# Substitutions in a nanobody directed at an SMI1/KNR4 family protein

The starting design was a nanobody (VHH) of 125 residues, modelled against an SMI1/KNR4 family protein from Eubacteriales.

Target sequence: MTIQDLQTRLFELDIPHYYYNICGSGDDEEQRICLMNENGKWVVYYSEDGDRMEVSEYADESQACEDCLSRLSN

Starting nanobody: QVQLVESGGGLVQAGGSLRLSCAASGRTSILLRMGWFRQAPGKEREFVAAISVRVGKTYYADSVKGRFTISRDNAKNTVYLQMNSLKPEDTAVYYCAATPGPSRYPDAASVYAYWGQGTQVTVSS

The predicted pose of the binder on its target:
């Protein structure tokens, strides 16, 4: 699963854009599930009040996308 | 649709304590934040406290910090407000509020989509 596939899946599931931020896809990270690439490492986290919480890191884009989708679709 | 029902209000002497409860029902899985506001007669509605549903982070108005504690019971979809060291100026109708929308402003009433009917708290001198 690529980031483009993830975004397509979130749209198909009718998940509002303001529930996530995928590589800068939204205006803000606050109270959102975020997926970022930081120096070749994929990071999935929840952000609130400037803090990253529930942080998971992946070498593999597909695993990061699957984690992000799981958090948003449960 | 989400419904919020407050309980636990009443009469108490200054220096006393009360615990308010807010039970949420319906589509509660969409909620991101729950909180308490209060309104005294002739005054605007005032923020009291809020809690993040996902991670439990808490927010308080300066006027209640150190005296009031907000908490949440995930199993019952219930939020509590423990009010200690009560003062006559705490007298108000207390409203539970909740929102599905993300916000940097936990203290802004306009960001909350769902409201309870309110419970009266009266603190006698």
């Amino acid at each position: 699963m690529t980031i483009q596939d993830l975004q397509t899946r979130l749209f198909e599931l009718d998940i509002p854009h303001y529930y996530y931020n995928i590589c800068g896809s939204g205006d803000d990270e606050e109270q959102r599930i975020c997926l970022m690439n930081e120096n070749g490492k994929w990071v999935v986290y929840y952000s609130e009040d400037g803090d990253r919480m529930e942080v998971s890191e992946y070498a593999d884009e597909s695993q990061a996308c699957e984690d992000c989708l799981s958090r948003l679709s449960n | 649709q989400v419904q919020l029902v407050e309980s636990g209000g009443g009469l108490v002497q200054a220096g006393g304590s009360l615990r308010l409860s807010c039970a949420a029902s319906g589509r509660t899985s969409i909620l991101l934040r729950m909180g308490w506001f209060r309104q005294a007669p002739g005054k605007e509605r005032e923020f009291v406290a809020a809690i993040s549903v996902r991670v439990g982070k808490t927010y308080y108005a300066d006027s209640v910090k150190g005296r009031f504690t907000i908490s949440r019971d995930n199993a019952k979809n219930t939020v509590y407000l423990q009010m200690n060291s009560l003062k006559p100026e705490d007298t108000a109708v207390y409203y539970c509020a909740a929102t599905p929308g993300p916000s940097r402003y936990p203290d802004a009433a306009s960001v909350y989509a769902y409201w309870g009917q309110g419970t009266q708290v009266t603190v006698s001198s």

Residues are numbered sequentially along each chain, not by an antibody scheme. The effect of every change was judged by comparing how interfaces scored in predicted structures, so structures and outcomes alike were computed, not measured.

All three of the nanobody's binding loops met the target. In CDR1, R33 hydrogen-bonded to target Q31 and formed a salt bridge with target E48. In CDR2, S52 and Y59 hydrogen-bonded to the same glutamate, R54 and K57 paired with target E54 and D49 respectively, and V55 rested on target Y46 and M53. In CDR3, the backbones of P100 and S103 hydrogen-bonded to target Y19 and Q31, P102 lay against target Y18 and R32, and R104 paired with target D28.

## 1. K57N

With K57N in CDR2, the variant scored below the starting design. The lysine had lain against target E48 and D49, forming a salt bridge with the latter. Asparagine is shorter and neutral, so it probably could not replace that contact, although the variant had no reliable pose in which to check. The starting design was retained.

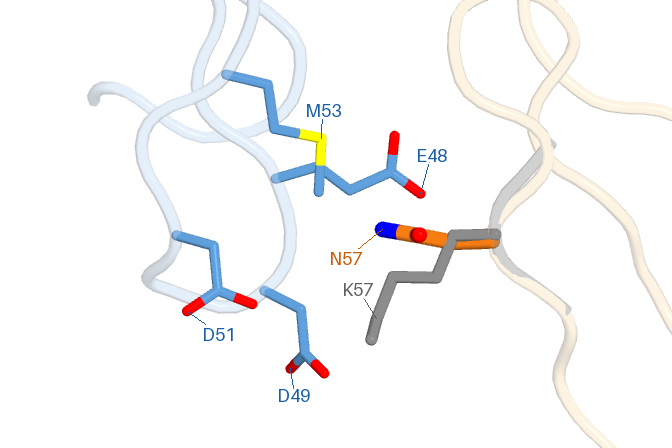
K57N is overlaid on the earlier pose near target E48, D49, D51 and M53, with the old side chain in gray, the new one in orange and target residues in blue. Here and below, any dashes link polar atoms that lie close in one sampled model; a bond that most other predictions lack is treated as absent in the text.

## 2. L32R, P100S and R104N

Together, L32R, P100S and R104N made a poorer predicted binder than the start, and all were dropped. Binder L32 had only grazed target Q31, P100 had bonded to target Y19 through its backbone, and R104 had paired with target D28 while lying against E30. Removing a positive charge beside two acids was a plausible cost, but with three substitutions and an uncertain pose, no single cause could be assigned.

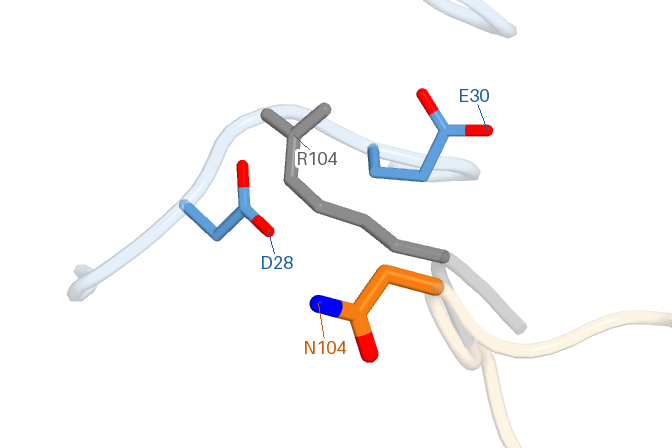
R104N is overlaid on the earlier pose beside target D28 and E30.

## 3. V55I, Y59G and S103N

The variant carrying V55I, Y59G and S103N ranked lower than the start and was discarded. Isoleucine enlarged the side chain that had rested on target Y46 and M53, glycine removed the hydroxyl that had bonded to target E48, and asparagine replaced a serine whose backbone had bonded to target Q31. The model could not place this variant with confidence, leaving each substitution's share unknown.

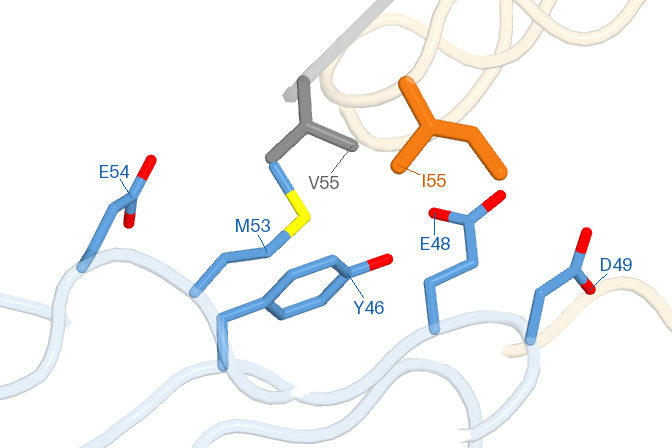
V55I is shown with target Y46, E48, D49, M53 and E54.

## 4. P100D

P100D, in CDR3, was computed to be favorable and gave a new best design. The proline's backbone hydrogen bond to target Y19 disappeared, and the aspartate made no consistent contact with the target. Elsewhere, binder L32 gained a backbone hydrogen bond to target Q31, while binder R33 lost its bond to that residue. These contacts did not explain the gain, though replacing a rigid proline may have let the loop settle differently.

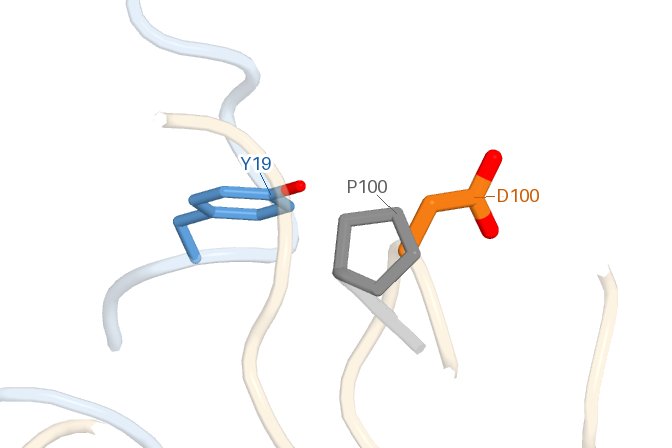
P100D is shown beside target Y19.

## 5. R54K

Adding R54K in CDR2 left the variant inferior by the score to the P100D design, which stayed in place. The arginine had packed against target I33 and Y46 and formed a salt bridge with target E54. Lysine kept the charge, yet no dependable pose emerged. In this arrangement, arginine's longer reach or flat guanidinium group may have mattered.

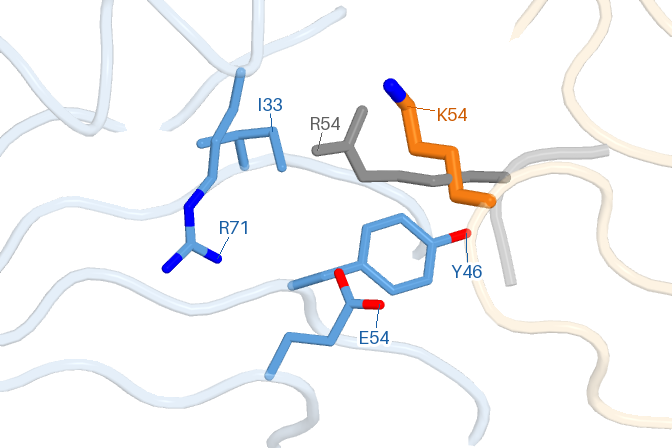
R54K is shown with target I33, Y46, E54 and R71.

## 6. I30Q

The CDR1 substitution I30Q scored far below the best design so far and was not kept. Binder I30 had hydrogen-bonded to target Y19 through its backbone, which glutamine could also do in principle, so that bond did not explain the drop. The branched, nonpolar side chain may have helped position the loop, but the variant's pose was too uncertain to tell.

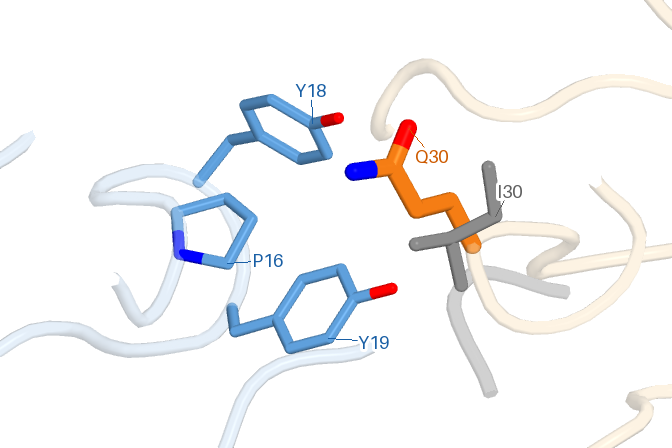
I30Q is shown with target P16, Y18 and Y19.

## 7. R54L and S103N

Pairing R54L with S103N was computed to be unfavorable relative to the P100D design, and neither was retained. Leucine could offer a nonpolar surface to target I33 and Y46, but could not reproduce the arginine's salt bridge with target E54. Binder S103 had held target Q31 through its backbone. Lacking a trustworthy pose, the variant did not separate the two effects.

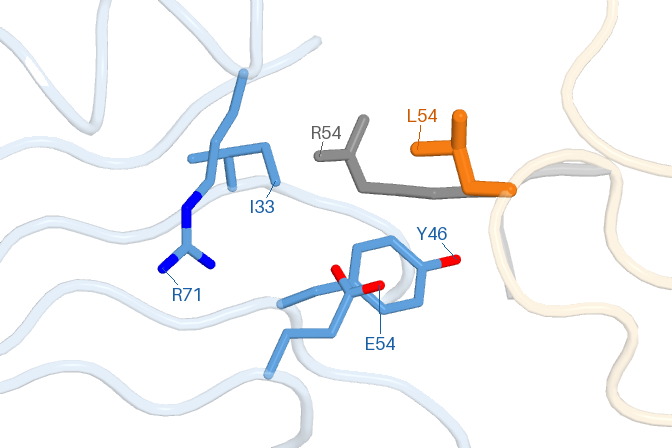
R54L is overlaid on the earlier pose near target I33, Y46, E54 and R71.

## 8. L32R

Tried alone in CDR1, L32R ranked lower than the best design so far and was set aside. The leucine had made a backbone hydrogen bond to target Q31, and the arginine variant was not placed convincingly. A long, charged side chain may have been hard to accommodate in this arrangement, though the contacts gave no clear reason.

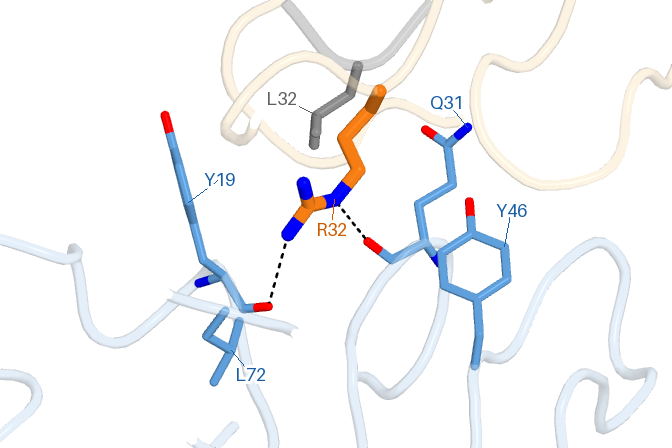
L32R is shown with target Y19, Q31, Y46 and L72.

## 9. V55K and G101Y

V55K and G101Y together produced a far better predicted binder, which became the best design so far. Where valine had rested on target Y46 and M53, lysine lay along target E48, D49 and M53 and formed salt bridges with D49 and D51. In CDR3, the glycine had hardly touched target Y19 and Q31, whereas the tyrosine packed against target Y18. A positive charge among acids and an aromatic ring beside another both made chemical sense, but their contributions were not separated here.

The pose also shifted. Binder S29 gained a hydrogen bond to the backbone of target N74, and binder I30 and L32 came to rest on target Y19 and Y46 respectively. In exchange, L32 lost its backbone bond to target Q31, and binder R33 and K57 lost their contacts with target E48.

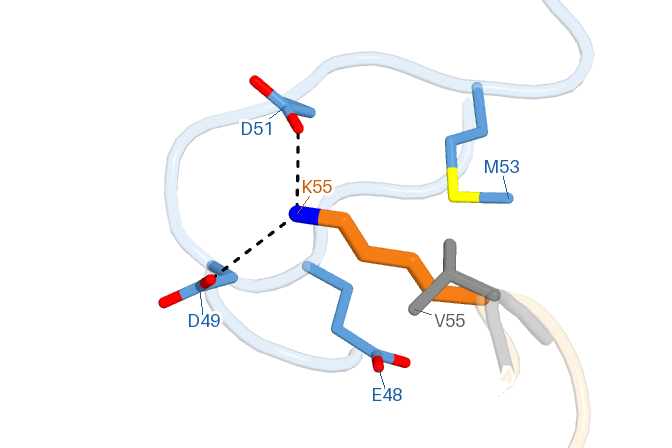
V55K is shown near target E48, D49, D51 and M53, with the old binder overlaid on the new pose.

## 10. K55H

With K55H, the design scored far below the best so far, so the lysine stayed. Histidine packed against target Y46, M53 and E54 and hydrogen-bonded to E54, but the salt bridges to target D49 and D51 were gone. So were the new contacts of binder S29, I30 and L32. Binder R33 regained its salt bridge with target E48, L32 regained its bond to target Q31, and R104 paired with target E30, without making up the loss. This suggested that position 55 needed lysine's reach and charge, which the shorter, mostly neutral histidine lacks.

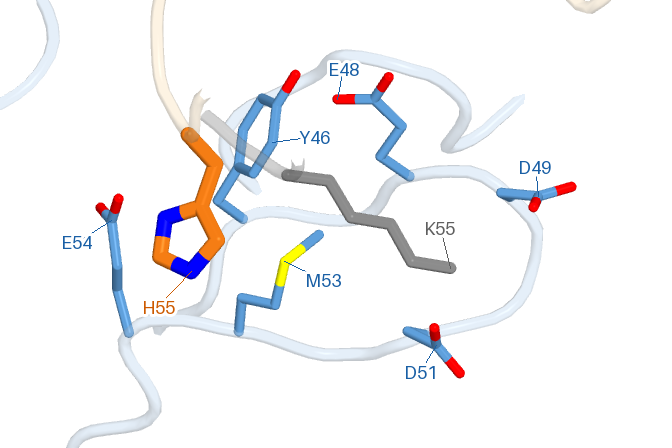
K55H is shown with target Y46, E48, D49, D51, M53 and E54.

## 11. K55V, K57R and R104K

The combination of K55V, K57R and R104K was far inferior by the score and was rejected. Valine returned to target Y46 and M53, giving up the lysine's salt bridges. Binder R57 paired with both target D49 and D51 and bonded to the backbone of E48, while binder K104 kept the salt bridge with target D28. Losing K55 was the likeliest cause, given the histidine result, and engaging the same aspartates from position 57 evidently did not rescue this variant.

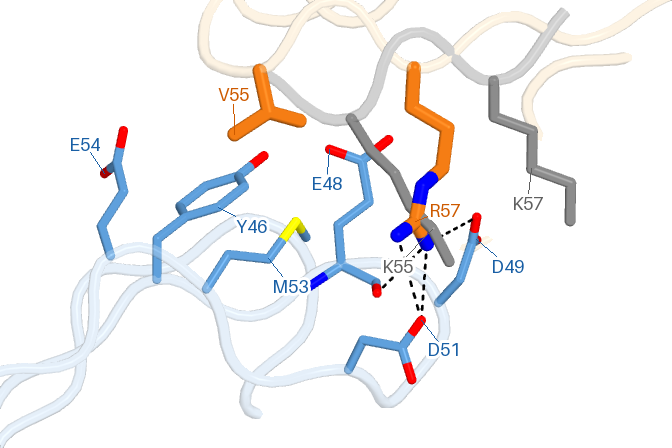
K55V and K57R are shown with target Y46, E48, D49, D51, M53 and E54.

## 12. I30Y, K57Y and R104Q

Introducing I30Y, K57Y and R104Q gave a much poorer predicted binder than the best design so far, which was unchanged. Binder I30 had packed against target Y19, while K57 and R104 had paired with target D49 and D28. The variant put a bulkier ring at the first site and removed positive charge from the other two. Any of these could have contributed, and no well-defined pose was available to distinguish them.

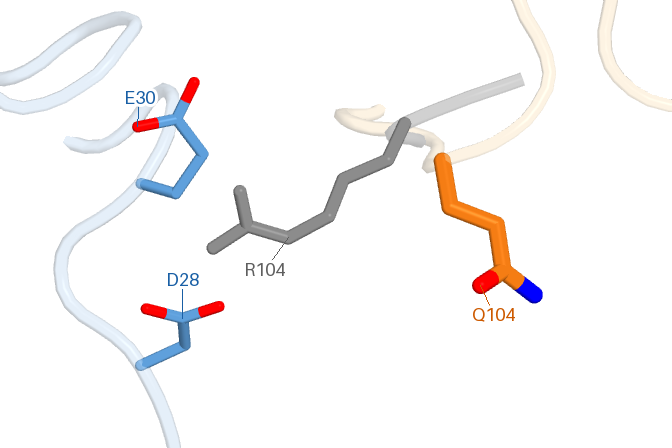
R104Q is overlaid on the earlier pose beside target D28 and E30.

## 13. L32Q, K55V and K57R

L32Q, K55V and K57R ranked far lower as a set and were not carried forward. Glutamine gave up the leucine's packing on target Y46 and only brushed target Y19 and Q31. Again V55 lay on target Y46 and M53, while R57 paired with target D49 and D51.

The pose moved, bringing binder R33 and Y59 into contact with target E48 and P102 against target Y19. Binder S29 lost its bond to target N74, I30 left target Y19, and D100 lost a hydrogen bond that it had by then formed with Y19. The shared feature of this and the other two variants that replaced K55 was the loss of that lysine, strengthening the case for its importance.

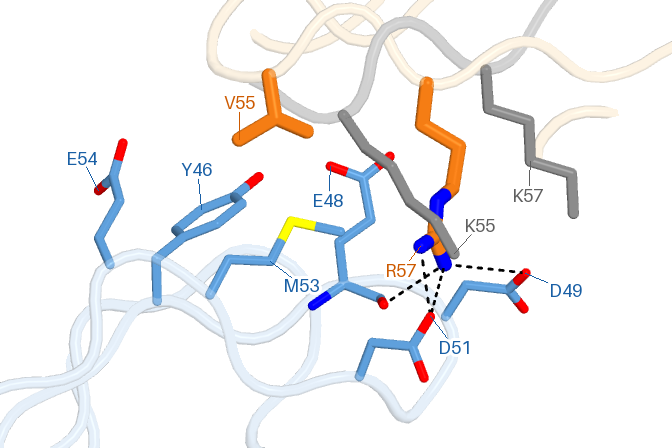
K55V and K57R are shown among target Y46, E48, D49, D51, M53 and E54.

## 14. S103R

S103R in CDR3 was computed to be strongly unfavorable, and serine was kept. Its backbone had hydrogen-bonded to target Q31, whereas the arginine variant had no reliable placement. A much larger side chain may have crowded the loop and disturbed that bond. Both earlier variants with asparagine here had also ranked lower, although they carried other substitutions.

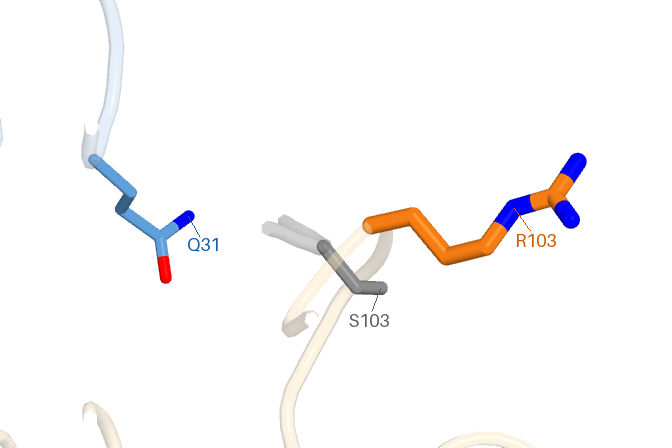
S103R is overlaid on the earlier pose beside target Q31.

## 15. P102D

Next door, P102D scored far below the best design so far and was discarded. The proline had nestled against target Y18, Q31 and R32. Aspartate might have paired with that arginine, but no credible pose showed it doing so. The loop probably depended on proline's rigidity and nonpolar ring, and a negative charge near target E30 may have been a further cost.

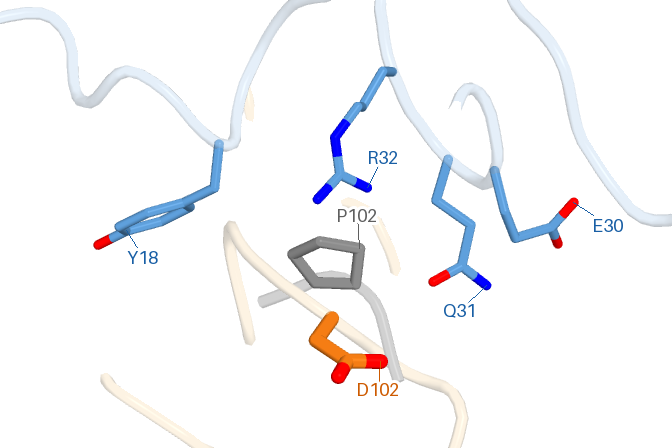
P102D is shown with target Y18, E30, Q31 and R32.

## 16. S29F

The CDR1 substitution S29F was superior by the score and was carried forward. Serine had hydrogen-bonded to the backbone of N74, the last residue of the target chain. Phenylalanine gave up that bond and packed against target S73 and N74. Covering the end of this helix with a broad ring was apparently worth more than one small polar contact.

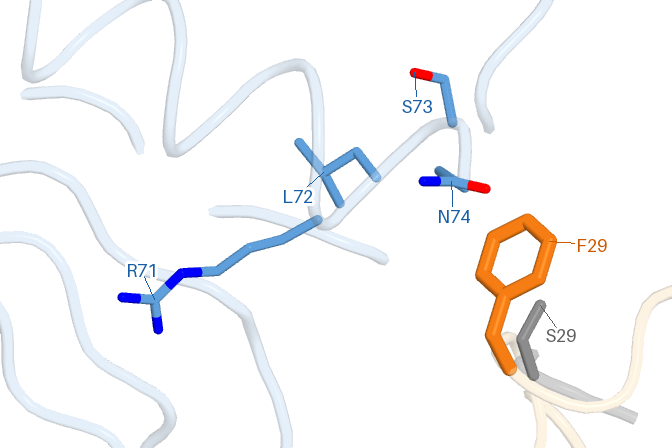
S29F is shown with target R71, L72, S73 and N74.

## 17. L32R, R33H and R54K

Added to the S29F design, L32R, R33H and R54K ranked higher, and all three were kept. Binder R32 preserved the leucine's packing on target Y46, and also lay against target Q31 and hydrogen-bonded to its backbone. Binder H33, like the arginine before it, scarcely touched Q31. Binder K54 maintained the contact with target Y46 and the salt bridge with target E54.

L32R and R54K had each been unfavorable alone, before the pose shifted. The new setting or their combination with R33H may have changed their effect, but no substitution could be credited individually.

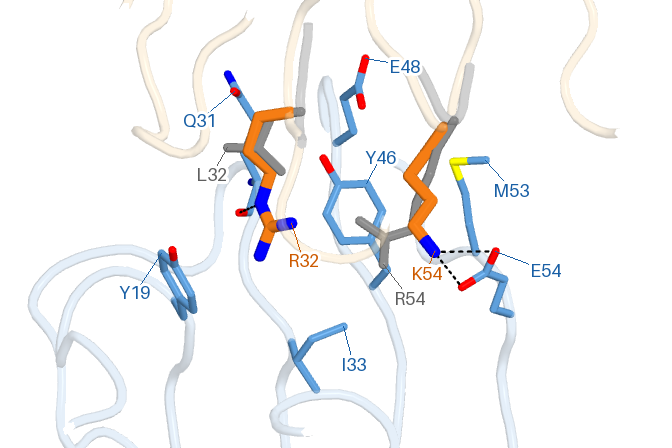
R54K and L32R are shown with target Y19, Q31, I33, Y46, E48, M53 and E54.

## The final design

The best design overall carried S29F, L32R, R33H, R54K, V55K, P100D and G101Y. It was a far better predicted binder than the start, and its interface was modelled with confidence.

Final nanobody: QVQLVESGGGLVQAGGSLRLSCAASGRTFILRHMGWFRQAPGKEREFVAAISVKKGKTYYADSVKGRFTISRDNAKNTVYLQMNSLKPEDTAVYYCAATDYPSRYPDAASVYAYWGQGTQVTVSS

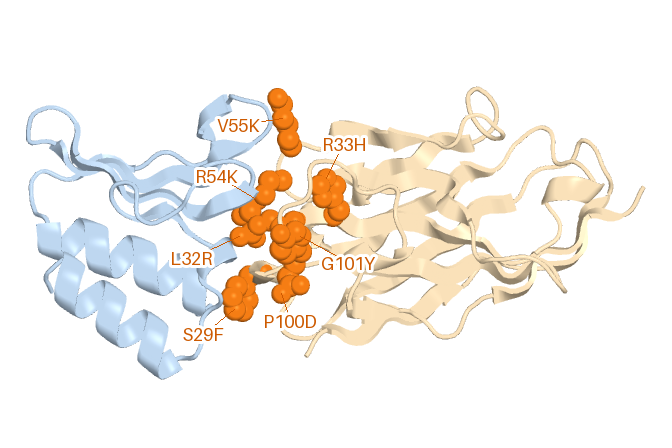
The whole final complex is shown with the target in pale blue, the binder in pale orange and the side chains that differ from the start as orange spheres.

## What this target wants from a binder

The predictions favored positive side chains facing the target's acids. The clearest case was a long lysine at binder position 55, reaching target D49 and D51. Binder K54, K57 and R104 supplied further salt bridges to target E54, D49 and D28, while S52 hydrogen-bonded to target E48.

Elsewhere, the predictions favored close packing: binder F29 on the target's C-terminal end, I30 on target Y19, Y101 and P102 on target Y18, and R32 along target Q31 and Y46. In CDR3, they favored aspartate over proline at 100, where it ended up bonded to target Y19, and a small serine at 103, with its backbone bonded to target Q31.

The changes to avoid, by these predictions, were histidine or valine in place of K55, neutral residues at 57 or 104 (the latter tested only in combinations), glutamine at 30, aspartate at 102 and bulk at 103. Preferences at 32 and 54 depended on context, so a substitution disfavored in one design could be worth testing again once the pose had changed.